Engineer: The target is a CULT domain-containing protein from Gammaproteobacteria, possibly one domain of it. Target sequence: MSLKASLENTTIQNFDNPRIESFPQLIESLDHSPLKSQRELLYCKSCWQAIATENDIIQVNNSHDHNVCNPDGLWFHIGCFRLALGCHLVGKPSQHHSWFPSFYWQHSLCSYCHNHLGWYFESGNQDHFFALILDKISEDYE
The starting binder is an antibody Fv, numbered sequentially along each chain. Starting sequences: VH: QVQLVQSGAEVRKPGASVKVSCKASGDISSGDGISWVRQAPGQGLEWMGSILLSNDYPAYAQKFQGRVTITADESTSTAYMELSSLRSEDTAIYYCARTSAPPRGFDSWGKGTLVTVSS VL: DIQMTQSPSTLSASIGDRVTITCRASEGVFDLLAWYQQKPGKAPKLLIYKASKLQSGAPSRFSGSGSGTDFTLTISSLQPDDFATYYCQQNFINPLTFGGGTKLEIK

Modelled complex:
């Protein structure tokens, strides 16, 4: 499967679902401490590139995880992270059919194998986070 | 076990290109990666880049971006490294090395290919 | 890029000595660190992966420890076969980087 074909199935597209006017998104860190990470790495399930850590987990709108649906009817179970150092961003920022109003998004790919892992979201006031597809990342090699 | 067989020594003039092959055999799978590591005479080890045998997207060290091309042929389990615009400081032994999936470091190494760049 | 700094660069020791080599990463790499042994004219050989796991076939006198930024390779009782150069390598994020090496010599 080509990268373009894969991304087309996962693109957040303008679908007759109007942009929600209004409330700033609530982004809260679960852990505001430390360089000393005691938590496990999270890996790309396809190639085992380190993607993020459990210390990177955040809540957006009072939840770490969300179930979201794109215009093609595909459902994703995503988790929100402050950082995903193993990801590479692709495409121009878009606001079309954003699951998080006021945020622009870009596709987020594994930096090694280029498998689509999720999206990067950024607002004009420097709020940002990654939404990673949880069934594409793993705590363990096995 | 995995065996990595590299192509033979090469001599090149400055400005030329060289392409080194690395054929993997034995207990190898398409999810394994091949990395290229060089060592100049009397110097340490320098990672150049890596590729999974199953895909077309190599990773490169920034130092070599633009001069190195790493490719793989999954059907023959062979990886290639091509270095262009050669200079005398590119004289080195070029190793290929395998990483399993999941990774356990570079757990199998080729014997190295000496590339000499001289006028 | 994550820089790996090994110390010492050269170490003289006698057979039977306990030897310690250190490796420091410029940024945290968790436990994704490997140690290699290299003898003159030969390819490197993996000794330790994930900071502390002994590679199959490596002698049990080798052990590794550490996490985050500070790592140690220990040889519990130095043998003649252990005189070589040792490299650490982070395997956390590209570009993968090696330490500068520690040459272990007979005293």
């Amino acid at each position: 499967m080509s990268l373009k074909a894969s991304l087309e199935n996962t693109t957040i597209q303008n679908f007759d679902n109007p942009r929600i006017e209004s409330f700033p998104q609530l982004i809260e860190s679960l852990d505001h401490s430390p360089l000393k990470s005691q938590r496990e790495l999270l890996y790309c399930k396809s190639c085992w590139q380190a993607i993020a850590t459990e210390n990177d987990i955040i809540q957006v709108n009072n939840s770490h995880d969300h179930n979201v649906c794109n215009p093609d009817g595909l459902w994703f179970h995503i988790g929100c992270f402050r950082l995903a150092l193993g990801c590479h961003l692709v495409g121009k920022p878009s606001q079309h059919h954003s699951w998080f109003p006021s945020f622009y998004w870009q596709h987020s790919l594994c930096s090694y194998c280029h498998n689509h892992l999720g999206w990067y979201f950024e607002s004009g006031n420097q709020d940002h986070f990654f939404a990673l597809i949880l069934d594409k990342i793993s705590e363990d090699y096995e | 076990q995995v065996q990595l067989v590299q192509s033979g020594a090469e001599v090149r003039k400055p400005g030329a290109s060289v392409k080194v092959s690395c054929k993997a055999s034995g207990d190898i799978s398409s999810g394994d990666g091949i990395s290229w590591v060089r060592q100049a005479p009397g110097q340490g080890l320098e990672w150049m880049g890596s590729i999974l045998l199953s895909n077309d997207y190599p990773a490169y060290a920034q130092k070599f971006q633009g001069r190195v091309t790493i490719t793989a042929d999954e059907s023959t389990s062979t990886a290639y490294m091509e270095l262009s615009s050669l200079r005398s400081e590119d004289t080195a032994i070029y190793y290929c090395a395998r990483t399993s999936a999941p990774p356990r470091g570079f757990d199998s190494w080729g014997k190295g290919t000496l590339v000499t760049v001289s006028s | 890029d994550i820089q790996m700094t090994q110390s010492p660069s050269t170490l003289s020791a006698s057979i039977g000595d306990r030897v310690t080599i250190t490796c420091r990463a410029s940024e945290g790499v968790f436990d994704l660190l490997a140690w290699y042994q290299q003898k003159p004219g030969k390819a490197p050989k993996l000794l330790i992966y994930k900071a502390s796991k002994l590679q199959s076939g490596a002698p049990s006198r080798f052990s590794g420890s550490g996490s985050g930024t500070d790592f140690t390779l220990t040889i519990s009782s130095l043998q003649p076969d252990d005189f070589a150069t040792y490299y650490c390598q982070q395997n956390f994020i590209n570009p993968l980087t090696f330490g500068g090496g520690t040459k272990l010599e007979i005293k």
How does it sit?

Analyst: Nobody has measured binding here; structures and effects alike come from a structure prediction model. In the modelled pose, VH S50, L52 and A59 in and beside CDR-H2 rest against target Y112, and VH Y57 meets target H114. In CDR-H3, VH P102 covers target W48 and Y141, with VH P103 also on W48. On the light chain, VL F30 lies on target L41 and T53, VL L32 on L41, VL F92 on A50 and VL I93 on L85. This design is the first incumbent.

Engineer: The first candidate carries VH Y57->Q / VL F30->D / VL L32->W, in CDR-H2 and CDR-L1. What happens?

Analyst: Computed binding goes down sharply, so the incumbent stays. The old side chains held target H114, L41 and T53; the model finds no dependable placement for the new ones. One likely problem is the charge of VL D30, a poor substitute for a greasy ring beside L41.

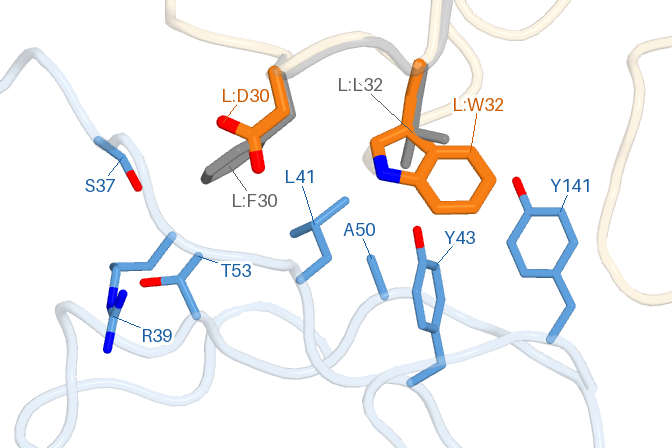
VL L32->W / VL F30->D laid onto the earlier design's pose, with old side chains gray, new ones orange and target residues S37, R39, L41, Y43, A50, T53 and Y141 blue. Throughout, dashed lines are the polar contacts of just the one model drawn; the text goes by what most predictions agree on, which may be fewer bonds.

Engineer: Next, three CDR-H2 edits: VH S50->T / VH L52->H / VH Y57->R. Does the loop tolerate them?

Analyst: The set is computed to be unfavorable, though less severely than the last one. The incumbent is unchanged. VH S50 and L52 had touched target Y112, and Y57 had touched H114, but the new arrangement is not reliably resolved. Histidine is more polar than leucine, which may suit the face of Y112 less well.

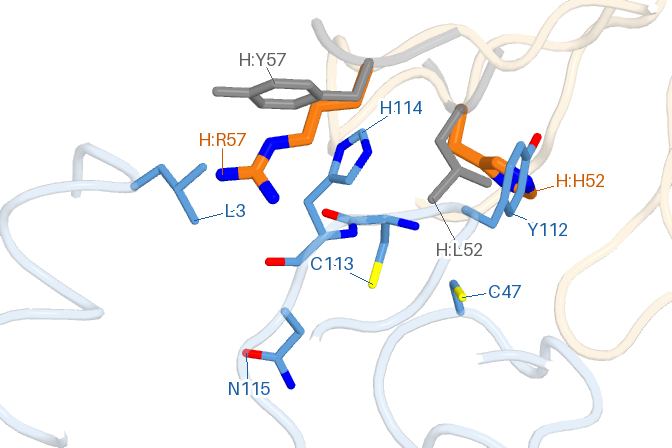
VH Y57->R / VH L52->H laid onto the earlier design's pose, with target residues L3, C47, Y112, C113, H114 and N115.

Engineer: What about VH S50->G / VH L52->V in CDR-H2 with VL F30->I in CDR-L1?

Analyst: This candidate is predicted to impair binding strongly, and none of it is kept. The original residues covered target Y112 from the heavy chain and L41 and T53 from the light. All three replacements are smaller, so together they may leave too little surface; the model gives no trustworthy pose to check that against.

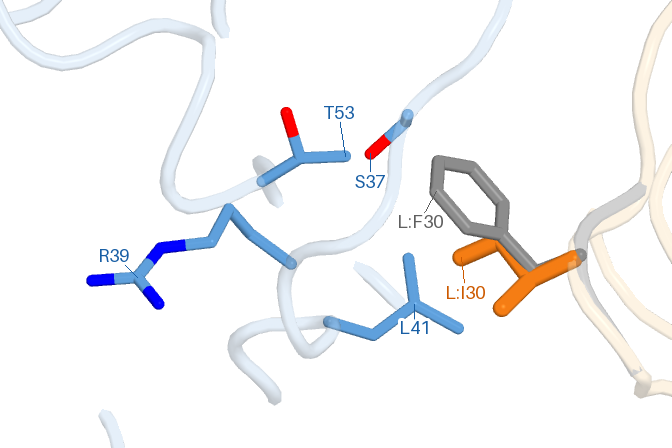
VL F30->I laid onto the earlier design's pose, with target residues S37, R39, L41 and T53.

Engineer: Now VH G33->D in CDR-H1, VH I51->L in CDR-H2 and VL F92->V in CDR-L3.

Analyst: Computed binding drops heavily, and the incumbent holds. VH G33 and I51 only graze target Y112, whereas VL F92 sits firmly on target A50. Valine lacks the ring and much of the bulk of phenylalanine, a plausible loss there. The edits came together, though, and their new contacts are uncertain.

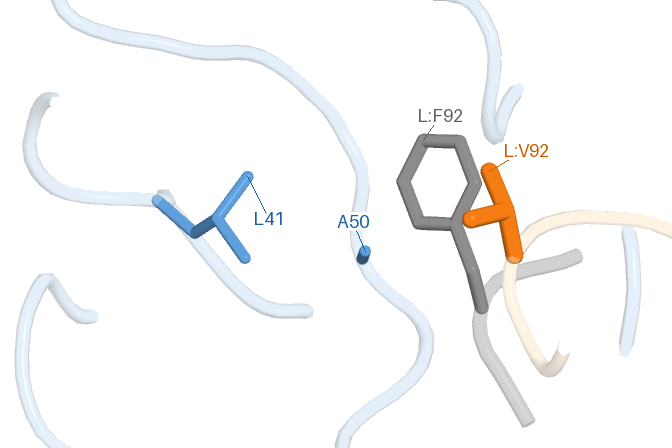
VL F92->V, with target residues L41 and A50.

Engineer: A gentler-looking set: VH I51->L / VH P102->L / VL L32->F, in CDR-H2, CDR-H3 and CDR-L1. All three stay hydrophobic.

Analyst: Even so, it is computed to be highly unfavorable, and the incumbent remains. VH P102 had rested on target W48 and Y141, VL L32 on L41, and VH I51 lightly on Y112. Lost greasiness cannot be the reason, and with no settled pose the contacts leave the result unexplained.

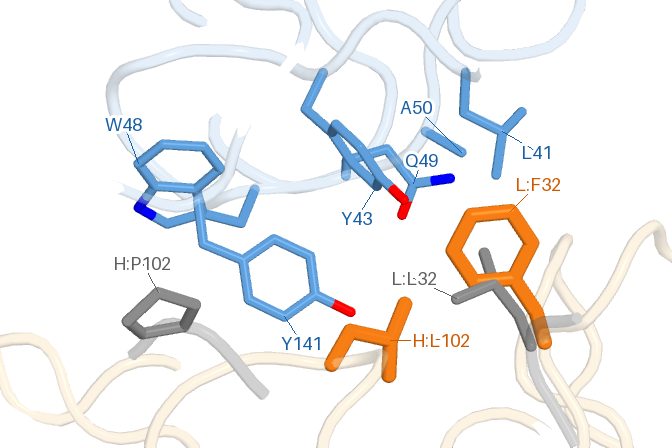
VH P102->L / VL L32->F laid onto the earlier design's pose, with target residues L41, Y43, W48, Q49, A50 and Y141.

Engineer: Then VH S50->T in CDR-H2, VH A101->P in CDR-H3 and VL I93->M in CDR-L3?

Analyst: They are predicted to impair binding badly, so nothing carries forward. Before the edits, VH S50 met target Y112, A101 brushed W48 and VL I93 covered L85. Proline restricts the backbone, which may stop CDR-H3 taking the shape it needs. That is an inference, since the modelled placement is unreliable.

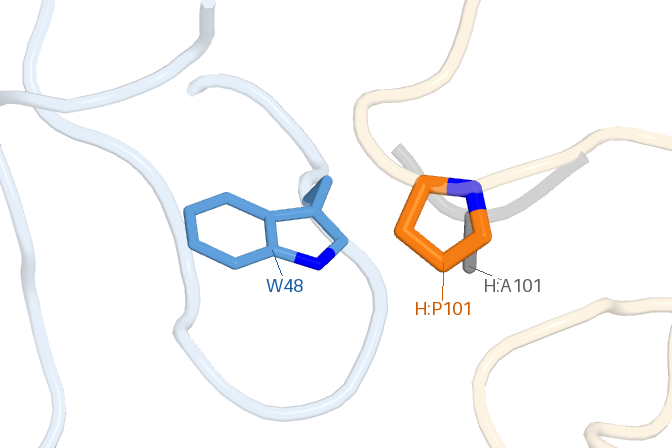
VH A101->P, with target residue W48.

Engineer: The next candidate has VH N55->K / VH Y57->Q in CDR-H2 and VL L32->D in CDR-L1.

Analyst: Computed binding falls steeply, and the incumbent stands. VH N55 lightly touched target Y112 and C113, Y57 sat on H114, and VL L32 sat on L41. An acid at VL 32 puts charge where a greasy side chain faced leucine, a probable contributor. The new contacts cannot be read with confidence.

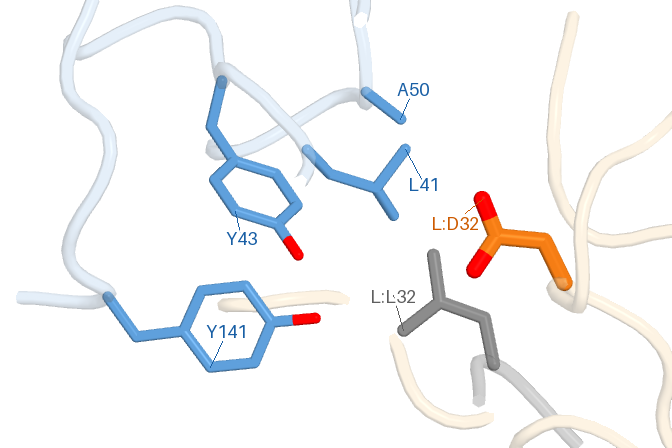
VL L32->D, with target residues L41, Y43, A50 and Y141.

Engineer: How do VH L52->F in CDR-H2 and VH P103->I / VH G105->A in CDR-H3 fare?

Analyst: Poorly: the combination is computed to be strongly unfavorable, and the incumbent is retained. VH L52 had lain on target Y112 and P103 on W48, while G105 had no lasting contact. Phenylalanine is bulkier than leucine and may crowd Y112, but the model offers no firm pose to confirm it.

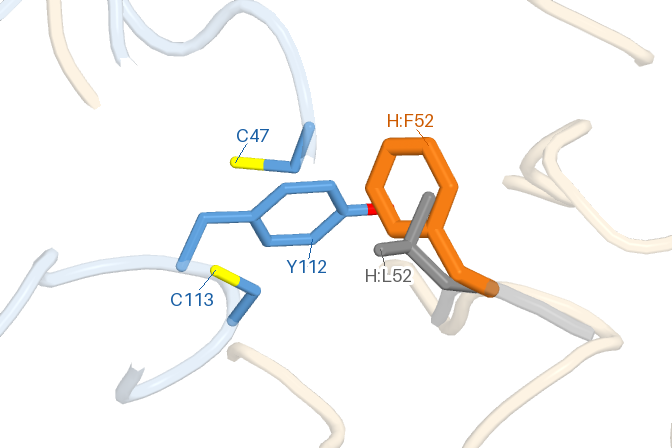
VH L52->F laid onto the earlier design's pose, with target residues C47, Y112 and C113.

Engineer: Consider VH A101->V in CDR-H3 with VL I93->M / VL N94->S in CDR-L3. These are modest changes.

Analyst: They are nonetheless predicted to impair binding by a wide margin, so the incumbent stays. VH A101 only skims target W48, VL I93 covers L85, and VL N94 has no steady partner. The extra bulk at VH 101 may fit badly near W48, though the pose is too uncertain to show it.

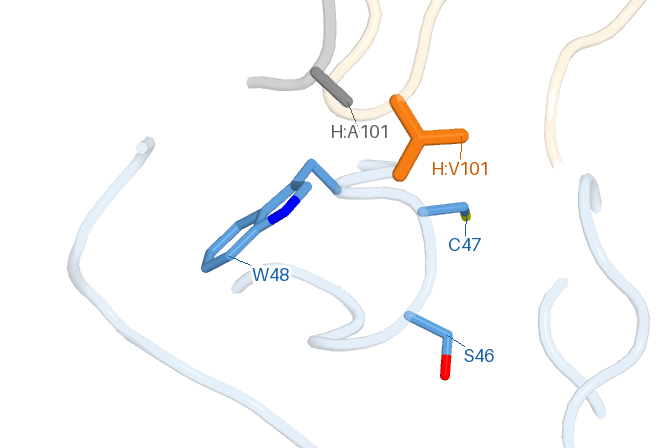
VH A101->V, with target residues S46, C47 and W48.

Engineer: Next up: VH Y57->F in CDR-H2, VH P102->A in CDR-H3 and VL F30->Y in CDR-L1.

Analyst: Computed binding goes down a great deal, and the edits are dropped. VH Y57 had met target H114, P102 had met W48 and Y141, and VL F30 had met L41 and T53. Alanine offers less surface than proline, perhaps too little for those two aromatics. No edit can be blamed alone.

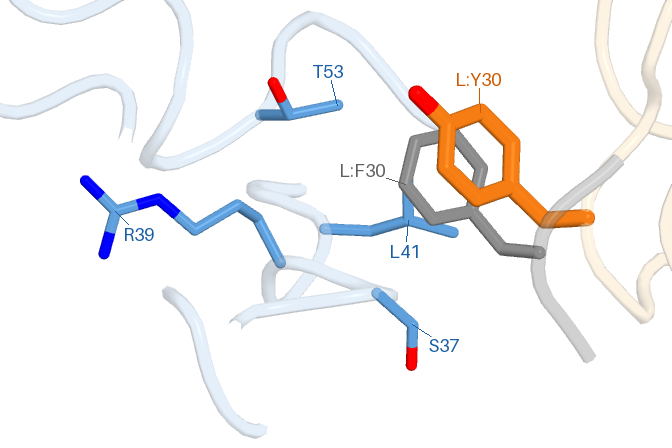
VL F30->Y, with target residues S37, R39, L41 and T53.

Engineer: And VH N55->W in CDR-H2, VH P103->D in CDR-H3 and VL I93->Q in CDR-L3?

Analyst: That set is computed to be very unfavorable, leaving the incumbent in place. VH N55 grazed target Y112 and C113, P103 covered W48, and VL I93 covered L85. Two hydrophobic contacts are offered polar or charged replacements, a likely mismatch, and the model commits to no clear pose.

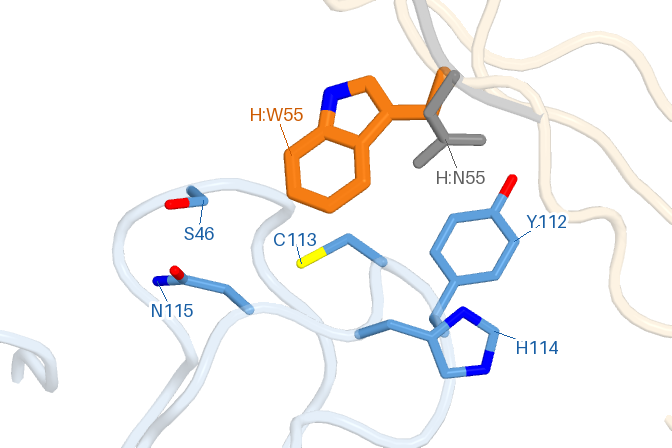
VH N55->W laid onto the earlier design's pose, with target residues S46, Y112, C113, H114 and N115.

Engineer: The next one combines VH G31->R in CDR-H1 with VH S50->W / VH L52->V in CDR-H2.

Analyst: Computed binding goes up clearly, and all three edits enter the new incumbent. VH W50 and V52 both still lie on target Y112, and the larger aromatic at 50 probably covers more of it. VH R31 only brushes target S46. The whole pose shifts: the backbone of VH G33 now hydrogen-bonds to Y112, A101 rests on W48, and P102 reaches Q49. VH L52->V also appeared in a losing set, so its effect seems to depend on its company.

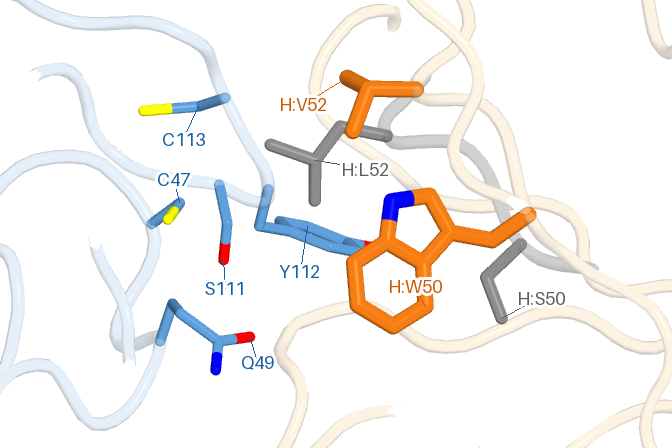
VH L52->V / VH S50->W, with target residues C47, Q49, S111, Y112 and C113.

Engineer: On that incumbent, try VH A101->L / VH P102->Y in CDR-H3 and VL D31->M in CDR-L1.

Analyst: The trio is predicted to impair binding severely, so the incumbent keeps its place. VH A101 had sat on target W48, and P102 on W48, Q49 and Y112; VL D31 had no steady contact. Both heavy-chain replacements are much larger and may not fit that space, but the pose is not dependable.

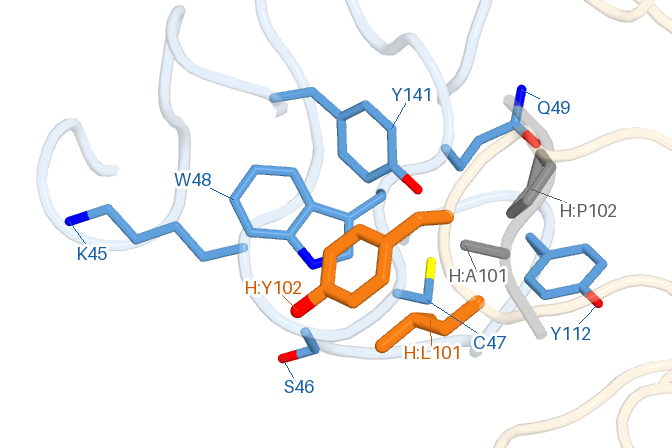
VH P102->Y / VH A101->L laid onto the earlier design's pose, with target residues K45, S46, C47, W48, Q49, Y112 and Y141.

Engineer: What do VH V52->I / VH Y57->F in CDR-H2 and VL F92->H in CDR-L3 do?

Analyst: Computed binding sinks far below the incumbent's, and none is adopted. VH V52 had rested on target Y112, Y57 on H114, and VL F92 on A50 and L85. Histidine keeps a ring but is more polar than phenylalanine, perhaps a poor match for alanine and leucine. The new contacts remain unresolved.

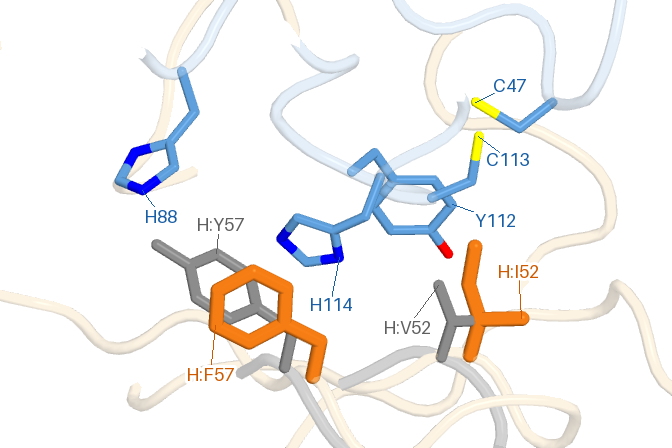
VH Y57->F / VH V52->I, with target residues C47, H88, Y112, C113 and H114.

Engineer: Then VH D32->E in CDR-H1, VH T99->M in CDR-H3 and VL F92->Y in CDR-L3.

Analyst: The set is computed to be clearly favorable and becomes the incumbent. VH M99 turns a glancing touch on target Y112 into a solid contact, plausibly because methionine is longer and greasier than threonine. VL Y92 stays on target A50 and trades L85 for L41, while VL F30 gains R39. VH E32 still only skims Y112, and VH R104 gives up its packing against Y141. The credit cannot be divided.

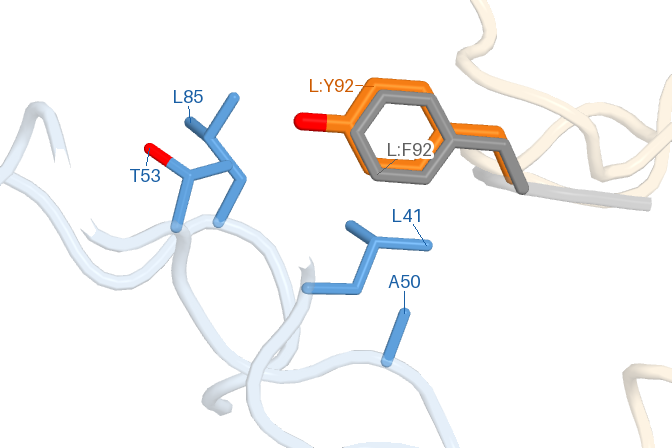
VL F92->Y, with target residues L41, A50, T53 and L85.

Engineer: Next, VH S100->L / VH A101->G in CDR-H3 and VL V29->I in CDR-L1.

Analyst: Computed binding stays about level, so the incumbent is kept and these edits are not. VH L100 and G101 lightly touch target C47 and Y112, and VL I29 has no steady partner. The backbone of VH M99 gains a hydrogen bond to Y112, but P102 leaves W48, P103 leaves Y43 and R104 loses its hydrogen bond to Y141. Those gains and losses may roughly cancel.

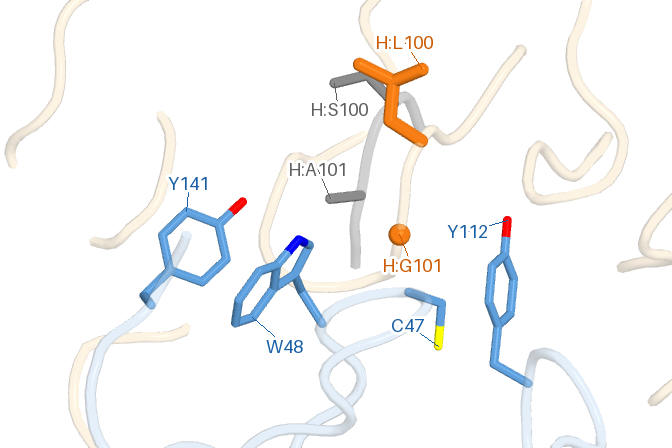
VH A101->G / VH S100->L, with target residues C47, W48, Y112 and Y141.

Engineer: And VH D56->G in CDR-H2, VH A101->G in CDR-H3 and VL L32->I in CDR-L1?

Analyst: This candidate is predicted to improve binding plainly, and its edits join the incumbent. VL I32 keeps the contact with target L41, as expected from another greasy side chain of similar size. VH G56, like D56, touches nothing steadily. The VH M99 backbone bond to Y112 appears again, as do the losses of P102 from W48 and P103 from Y43. Since VH A101->G was also in the previous, level set, it does not explain the gain by itself.

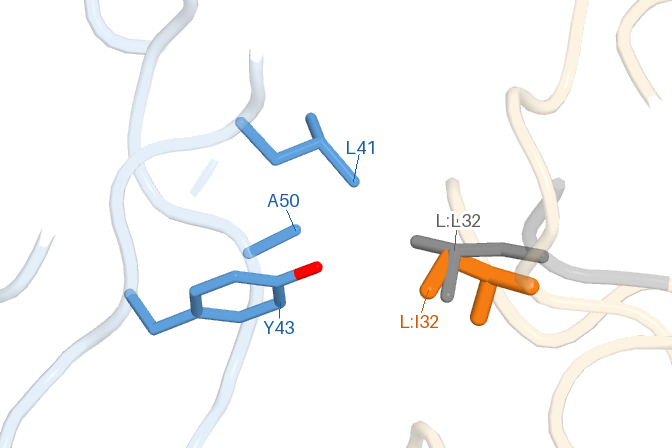
VL L32->I, with target residues L41, Y43 and A50.

Engineer: So which design finishes best?

Analyst: This last incumbent, computed to be far more favorable than the start. Final sequences: VH: QVQLVQSGAEVRKPGASVKVSCKASGDISSREGISWVRQAPGQGLEWMGWIVLSNGYPAYAQKFQGRVTITADESTSTAYMELSSLRSEDTAIYYCARMSGPPRGFDSWGKGTLVTVSS VL: DIQMTQSPSTLSASIGDRVTITCRASEGVFDILAWYQQKPGKAPKLLIYKASKLQSGAPSRFSGSGSGTDFTLTISSLQPDDFATYYCQQNYINPLTFGGGTKLEIK
It carries VH G31->R / D32->E / S50->W / L52->V / D56->G / T99->M / A101->G and VL L32->I / F92->Y.

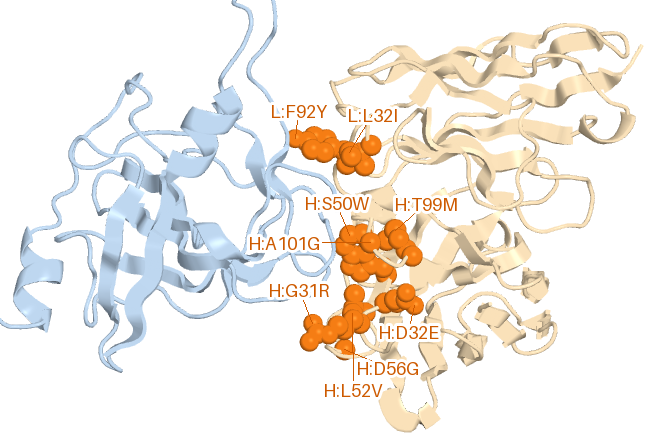
The whole final complex, with the target pale blue, the binder pale orange and the side chains that differ from the start shown as orange spheres.

Engineer: What does this target want from a binder?

Analyst: Above all, the predictions favor covering target Y112. VH W50, V52, M99 and P102 lie on it, and the backbones of VH G33 and M99 hydrogen-bond to it. The side chain of VH N55 hydrogen-bonds to the backbone of Y112 and C113; lysine and tryptophan there appeared only in losing sets.

Beside that hub, they favor tyrosine at VH 57, which hydrogen-bonds to target H88 and also contacts H114. Every set replacing it lost, even with phenylalanine. Prolines at VH 102 and 103 cover target Q49, W48 and Y141, and no substitute tried at either was in a winning set. At VH 101, glycine or alanine is favored over bulkier valine, leucine or proline.

On the light chain, they favor phenylalanine at 30, leucine or isoleucine at 32, and phenylalanine or tyrosine at 92, facing target L41, T53 and A50. VL K50, never edited, hydrogen-bonds to Y43 and lies on Y141. Avoid charge at VL 30 and 32, and valine or histidine at VL 92. Because edits always came in threes, each of these single-position lessons is a lean, not a proof.